# Side-chain swaps in a nanobody designed against a bacterial acylphosphatase

The starting design was a nanobody (VHH) modelled against a helix and the neighbouring strand of an acylphosphatase from an unclassified bacterium. All structures and outcomes here were predicted by computation, and none was measured experimentally.

Target sequence: MNKELNLNISGRVQGVYFRVYAEKEANKLGLNGYVKNEGDGSVSIVAQGNKDKLDLFFEWAKHGPNMAYVKKIKMTLKDTKKDYKNFTIIY

Starting nanobody: QVQLQESGGGLVQAGGSLRLSCAASGHTDDIQIMGWFRQAPGKEREFVGAIFTQIGSKSYADSVKDRFTISRDNAKNTVYLEMNNLKPEDTAVYYCAAAEFWYRAPSRPPNWDYWGQGTQVTVSS

Backbone model:
């Protein structure tokens, strides 16, 4: 059953290739959605897919790429309403 | 407002097992993570472990990692701490905690929004 994981990630997370690595991880796990930098310095992610794959994606997101420092995450998990066809970086 | 109520504490002999429960009530929709802390007399409150309410992520303090297990029943808004192979040094008041955000340093009590009143666990030698 497909679910949608919504993340807002705070810390030293912009300017550290977070979005590039998020796209790579999502593609590895077969997840669709997007990642974008927010004006307040956070990174937002929407990921859709199998619940087990979303759990793995979240485990990655708690740490991010090596140069990142993830301090805080707000997350929600819900049923999908809009199906994304791939995983993209949005600026 | 969220209220947390622990239960299941008591006296147990070393090597024994005990299961603590923490029931959450009130406005629980925004709670993302629940966990356990403990405080022995004269010591600071220390992190025991945590579990997310909607995904399968868990964490544990190194001192309990192989002996304690956290689980949840979301239908009852309840988190459990199963403690096995108990030692006298596990004697403490055990506190349930809940938070609306995950913070990287879960061992820091200020990162938690709500606290229970605590339940005493005493491990005799």
């Amino acid at each position: 059953m497909n679910k949608e994981l919504n993340l807002n990630i705070s810390g030293r997370v912009q300017g550290v290739y977070f979005r590039v690595y998020a796209e790579k991880e999502a593609n590895k796990l077969g997840l669709n959605g997007y990642v974008k930098n927010e004006g307040d310095g956070s990174v937002s992610i929407v990921a859709q897919g199998n619940k087990d794959k979303l759990d793995l994606f979240f485990e990655w997101a708690k740490h991010g790429p090596n140069m990142a420092y993830v301090k805080k995450i707000k997350m929600t998990l819900k049923d999908t309403k809009k199906d994304y066809k791939n995983f993209t970086i949005i600026y | 407002q969220v209220q947390l109520q622990e239960s299941g504490g008591g006296l147990v002999q070393a090597g024994g097992s005990l299961r603590l429960s923490c029931a959450a009530s009130g406005h629980t929709d925004d709670i993302q993570i629940m966990g356990w802390f403990r405080q022995a007399p004269g010591k600071e409150r220390e992190f025991v472990g945590a579990i997310f309410t909607q995904i399968g992520s868990k964490s544990y303090a190194d001192s309990v990692k192989d002996r304690f297990t956290i689980s949840r029943d979301n239908a009852k808004n309840t988190v459990y701490l199963e403690m096995n192979n108990l030692k006298p040094e596990d004697t403490a008041v055990y506190y349930c905690a809940a938070a609306e955000f995950w913070y990287r340093a879960p061992s820091r009590p200020p990162n938690w929004d709500y606290w229970g009143q605590g339940t005493q666990v005493t491990v005799s030698s």

Numbering is sequential along each chain and follows no antibody scheme. In the binder's CDR2, Phe52, Ile55 and Ser57 gathered around target Phe58 on the helix. In CDR3, Trp102 and Arg104 formed backbone-to-backbone hydrogen bonds with target Ile73 and Lys71, respectively, while Phe101 and Tyr103 lay against target Lys72. CDR1 reached the same strand through Gln32. Each variant was made from, and compared with, the best design so far, called the incumbent.

## Valine in place of Gln32

Valine in place of Gln32 ranked better than the starting design and became the incumbent. Glutamine had touched target Lys74 and Met75, hydrogen bonding to the latter's backbone. Valine kept only the nonpolar contact with Met75, which plausibly suited it, and binder Asp30 and Glu100 gained backbone hydrogen bonds to target Lys74.

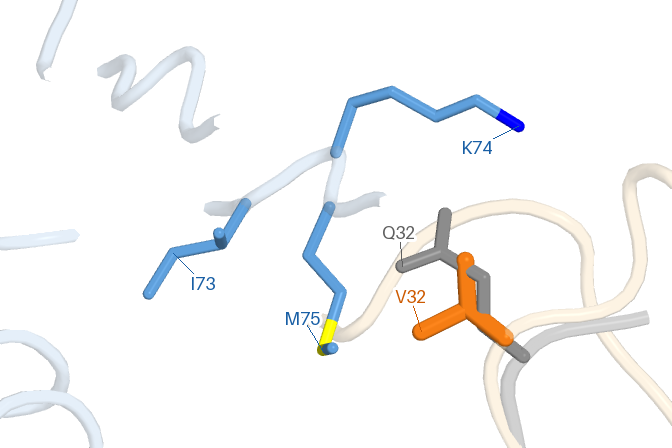
Binder Gln32 (gray) and its valine replacement (orange), with target Ile73, Lys74 and Met75 (blue). Dashes in these pictures mark polar contacts in a single prediction; the discussion ignores those that don't recur across predictions.

## Arginine in place of Val32

Arginine in place of Val32 scored about level with the incumbent and was not kept. It lay against target Met75 and bonded to its backbone, while binder Ile55 reached target Leu5. The backbone bonds to target Lys74 disappeared, suggesting that they were dispensable or that the gains offset them.

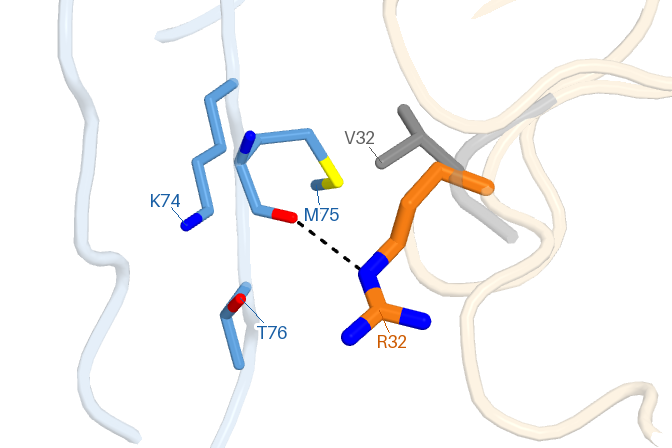
Arginine replacing binder Val32, beside target Lys74, Met75 and Thr76.

## Leucine in place of Glu100

In CDR3, leucine in place of Glu100 was predicted to be tolerated, without displacing the incumbent. Both residues made a backbone hydrogen bond to target Lys74, so the acidic side chain apparently added little despite the nearby positive charge.

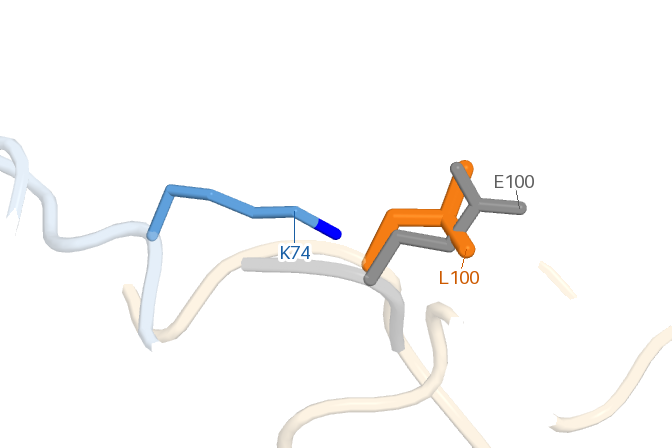
Leucine replacing binder Glu100, beside target Lys74.

## Tryptophan in place of Ile55

Tryptophan in place of Ile55 ranked worse and was dropped. Isoleucine had nestled among target Leu54, Asp55, Phe58 and Met75. The indole gave up Leu54 but reached target Leu5, Lys51 and Leu77. Meanwhile, binder Gly56 and Ser57 lost their hydrogen bonds to the helix, suggesting that the added bulk disturbed the loop.

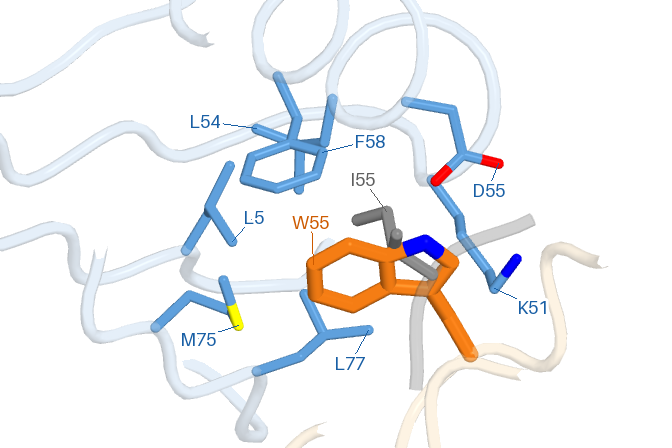
Tryptophan replacing binder Ile55, among target Leu5, Lys51, Phe58, Met75 and Leu77.

## Arginine in place of Ile55

The variant with arginine in place of Ile55 scored far below the incumbent. Arginine lay against acidic target Asp55 and Glu59, abandoning Leu54, Phe58 and Met75, and hydrogen bonds from binder Asp30, Gly56 and Ser57 were lost. A charged group seemed poorly suited to covering this hydrophobic patch.

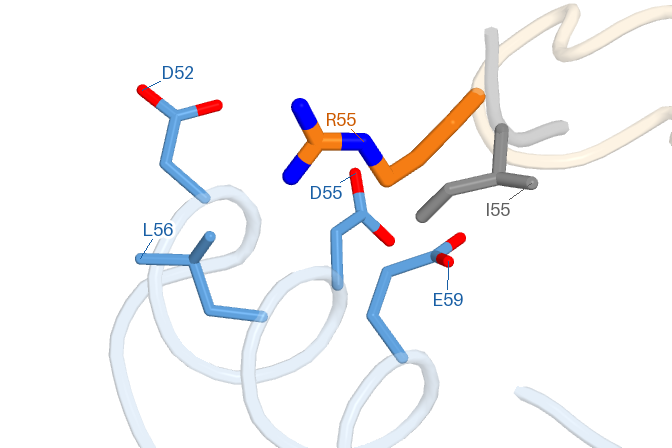
Arginine replacing binder Ile55, with the old binder laid onto the new pose, near target Asp55 and Glu59.

## Serine in place of Asp30

Serine in place of Asp30, in CDR1, ranked about the same, and aspartate stayed. The backbone hydrogen bond to target Lys74 persisted, as expected of an interaction that needs no particular side chain.

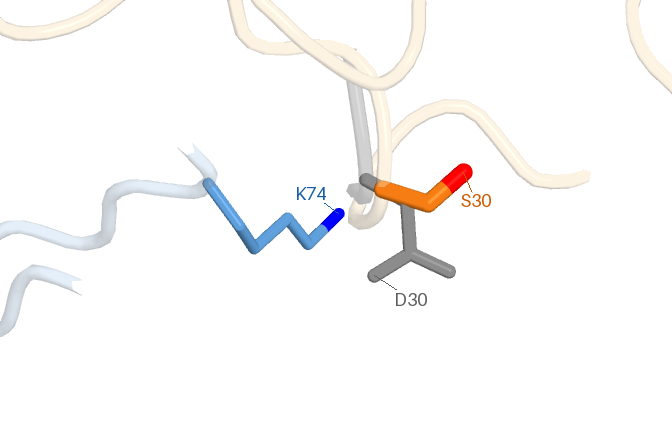
Serine replacing binder Asp30, beside target Lys74.

## Lysine in place of Ser57

Lysine in place of Ser57 was predicted to be damaging. Serine had hydrogen bonded to target Glu59 and Lys62, whereas lysine merely rested against Glu59. Binder Ile55 and Gly56 also lost their contacts with target Asp55. Although its charge complemented the glutamate, lysine was probably too long for this spot.

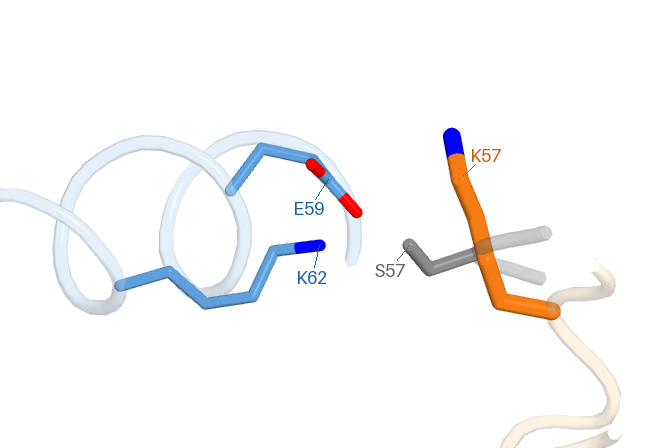
Lysine replacing binder Ser57, beside target Glu59 and Lys62.

## Tyrosine in place of Ser57

Tyrosine in place of Ser57 was inferior by the score, so serine remained. Tyrosine touched target Glu59 but reproduced neither the hydrogen bond to it nor that to Lys62. Its hydroxyl sits much farther from the backbone, and together with the lysine result this suggested a need for a short polar residue.

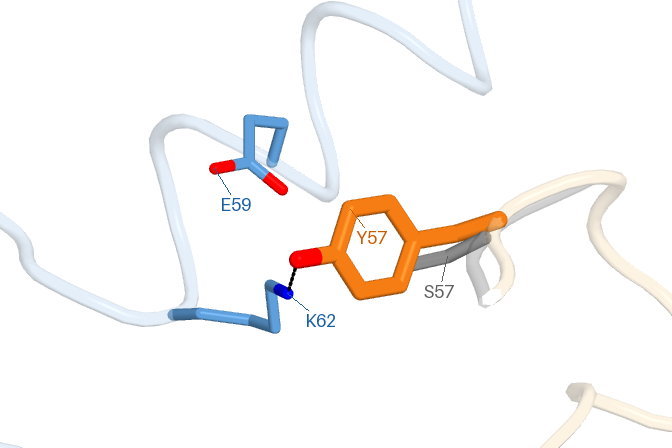
Tyrosine replacing binder Ser57, beside target Glu59 and Lys62.

## Methionine in place of Gly56

Methionine in place of Gly56 scored above the incumbent and was carried forward. This CDR2 position kept its backbone hydrogen bond to target Asp55 and now also leaned against that residue. Binder Gln54 gained a backbone bond to target Lys51, while binder Asp30 lost its own to target Lys74. Closer seating of CDR2 on the helix may have explained the improvement.

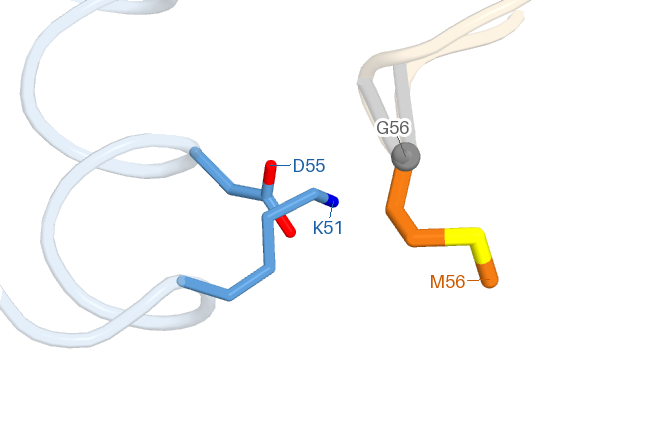
Methionine replacing binder Gly56, beside target Lys51 and Asp55.

## Lysine in place of Gln54

With lysine in place of Gln54, the ranking hardly moved and the incumbent stood. Either residue made the backbone hydrogen bond to target Lys51 and touched target Leu77, contacts that presumably did not depend on the side chain's tip.

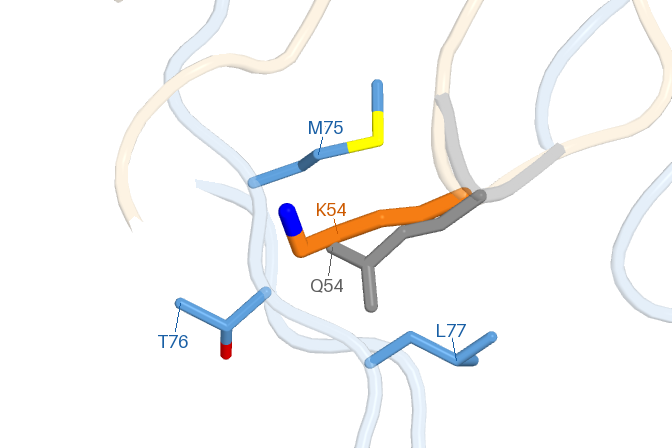
Lysine replacing binder Gln54, near target Met75, Thr76 and Leu77.

## Tryptophan in place of Tyr103

Tryptophan in place of Tyr103 was predicted to be tolerated but was not adopted. The larger ring extended this CDR3 contact from target Lys72 to Lys71 as well, and binder Asp30 regained its backbone bond to target Lys74. These extra contacts brought no evident benefit.

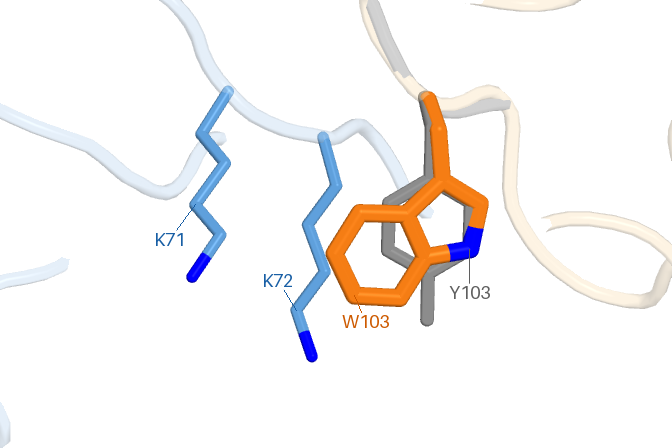
Tryptophan replacing binder Tyr103, beside target Lys71 and Lys72.

## Methionine in place of Phe52

Methionine in place of Phe52 was superior by the score and gave the new incumbent. Like phenylalanine, it contacted target Phe58 and Met75, but binder Trp102 now reached target Phe58 too. The slimmer, flexible side chain may have let CDR2 and CDR3 close around that ring together.

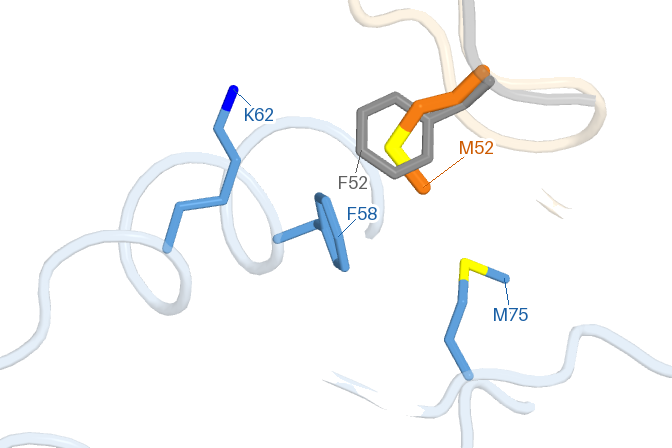
Methionine replacing binder Phe52, beside target Phe58, Lys62 and Met75.

## Lysine in place of Gln54, with Met52 present

Lysine in place of Gln54, repeated on the new incumbent, again scored about level and was left out. It preserved the contacts with target Lys51 and Leu77 and added one with Thr76, which apparently mattered little.

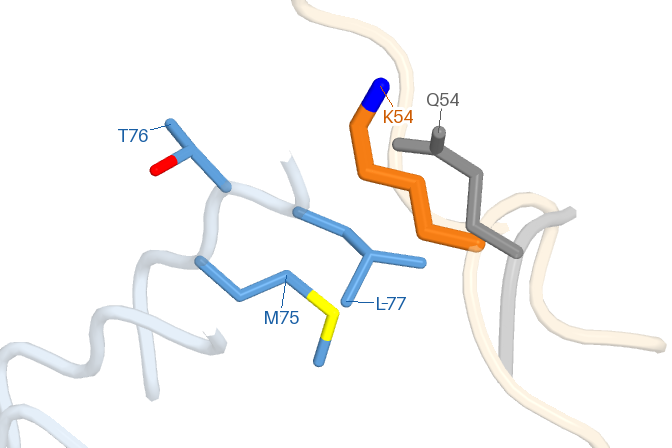
Lysine replacing binder Gln54, near target Met75, Thr76 and Leu77.

## Valine in place of Ile55

Valine in place of Ile55 ranked alongside the incumbent, which was retained. One carbon shorter, valine lost touch with target Leu5 and Asp55, although binder Met56 picked up contact with the latter. It still covered target Phe58 and Met75, which appeared to be the important part of the patch.

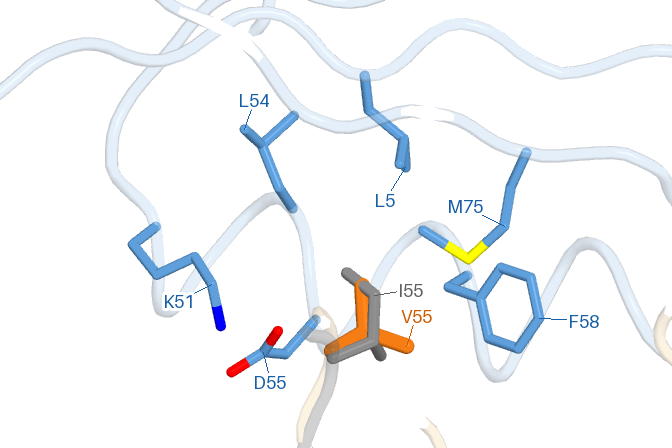
Valine replacing binder Ile55, among target Leu5, Asp55, Phe58 and Met75.

## Phenylalanine in place of Arg104

Phenylalanine in place of Arg104 ranked far worse and was discarded. The ring preserved the contacts with target Tyr69 and Lys71, including the main-chain pairing, but could not donate arginine's hydrogen bond to the backbone of target Lys62. Losing that bond, or the positive charge with it, was the likely cost.

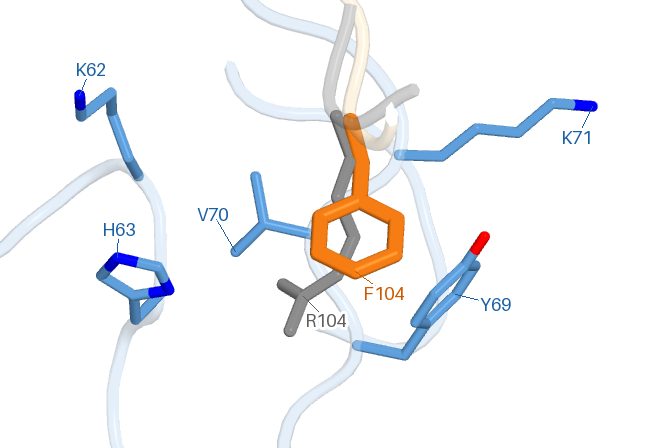
Phenylalanine replacing binder Arg104, near target Lys62, Tyr69 and Lys71.

## Lysine in place of Arg104

Lysine in place of Arg104 was about equal by the score, and arginine stayed. Lysine kept the bond to the target Lys62 backbone and the pairing with Lys71, added a hydrogen bond to target His63, and left Tyr69. A long, positively charged donor thus seemed more important than contact with the tyrosine.

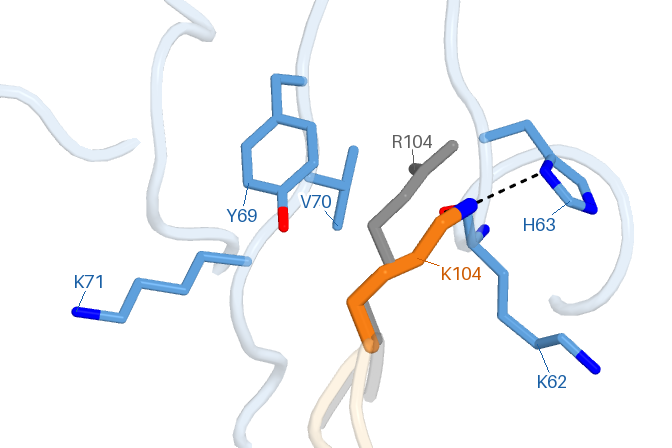
Lysine replacing binder Arg104, near target Lys62, His63, Tyr69 and Lys71.

## Alanine in place of Ile55

Alanine in place of Ile55 scored below the incumbent. It only grazed target Lys51, Asp55, Phe58 and Met75. Binder Met56 lost its backbone bond to target Asp55, and binder Trp102 and Arg104 no longer pressed against target Phe58 and Lys71, respectively. A methyl group was probably too small to fill the site.

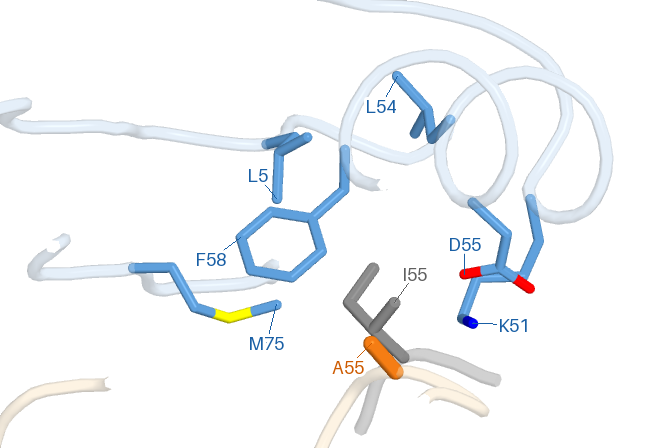
Alanine replacing binder Ile55, among target Lys51, Asp55, Phe58 and Met75.

## The final design and what the predictions favored

The best design carried valine in place of Gln32 and methionine in place of both Phe52 and Gly56. It ranked far better than the start, and its interface was predicted with confidence.

Final nanobody: QVQLQESGGGLVQAGGSLRLSCAASGHTDDIVIMGWFRQAPGKEREFVGAIMTQIMSKSYADSVKDRFTISRDNAKNTVYLEMNNLKPEDTAVYYCAAAEFWYRAPSRPPNWDYWGQGTQVTVSS

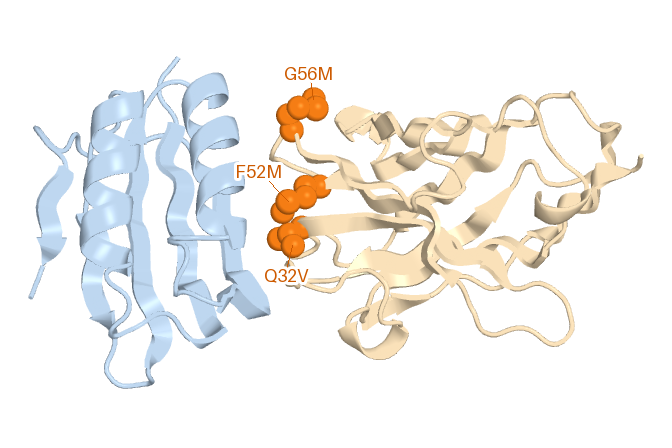
The final complex, with the target pale blue, the binder pale orange and the swapped side chains as orange spheres.

The predictions favored moderately sized hydrophobic side chains over target Phe58 and Met75: methionine at binder position 52 and isoleucine or valine at 55, supported by Trp102. Nearby, valine outranked glutamine at 32, although arginine did about as well. Along the helix, they favored binder Met56 over glycine, and a small Ser57 bonding to target Glu59 and Lys62. In CDR3, Trp102 and Arg104 paired with the target strand, and position 104 was best served by arginine or lysine reaching the target Lys62 backbone.

The swaps to avoid, by these predictions, were arginine at 55 and phenylalanine at 104 above all, followed by very large or very small residues at 55 and long ones at 57. Those tried at binder positions 30, 54, 100 and 103 made little difference, and added contacts alone did not reliably improve a design.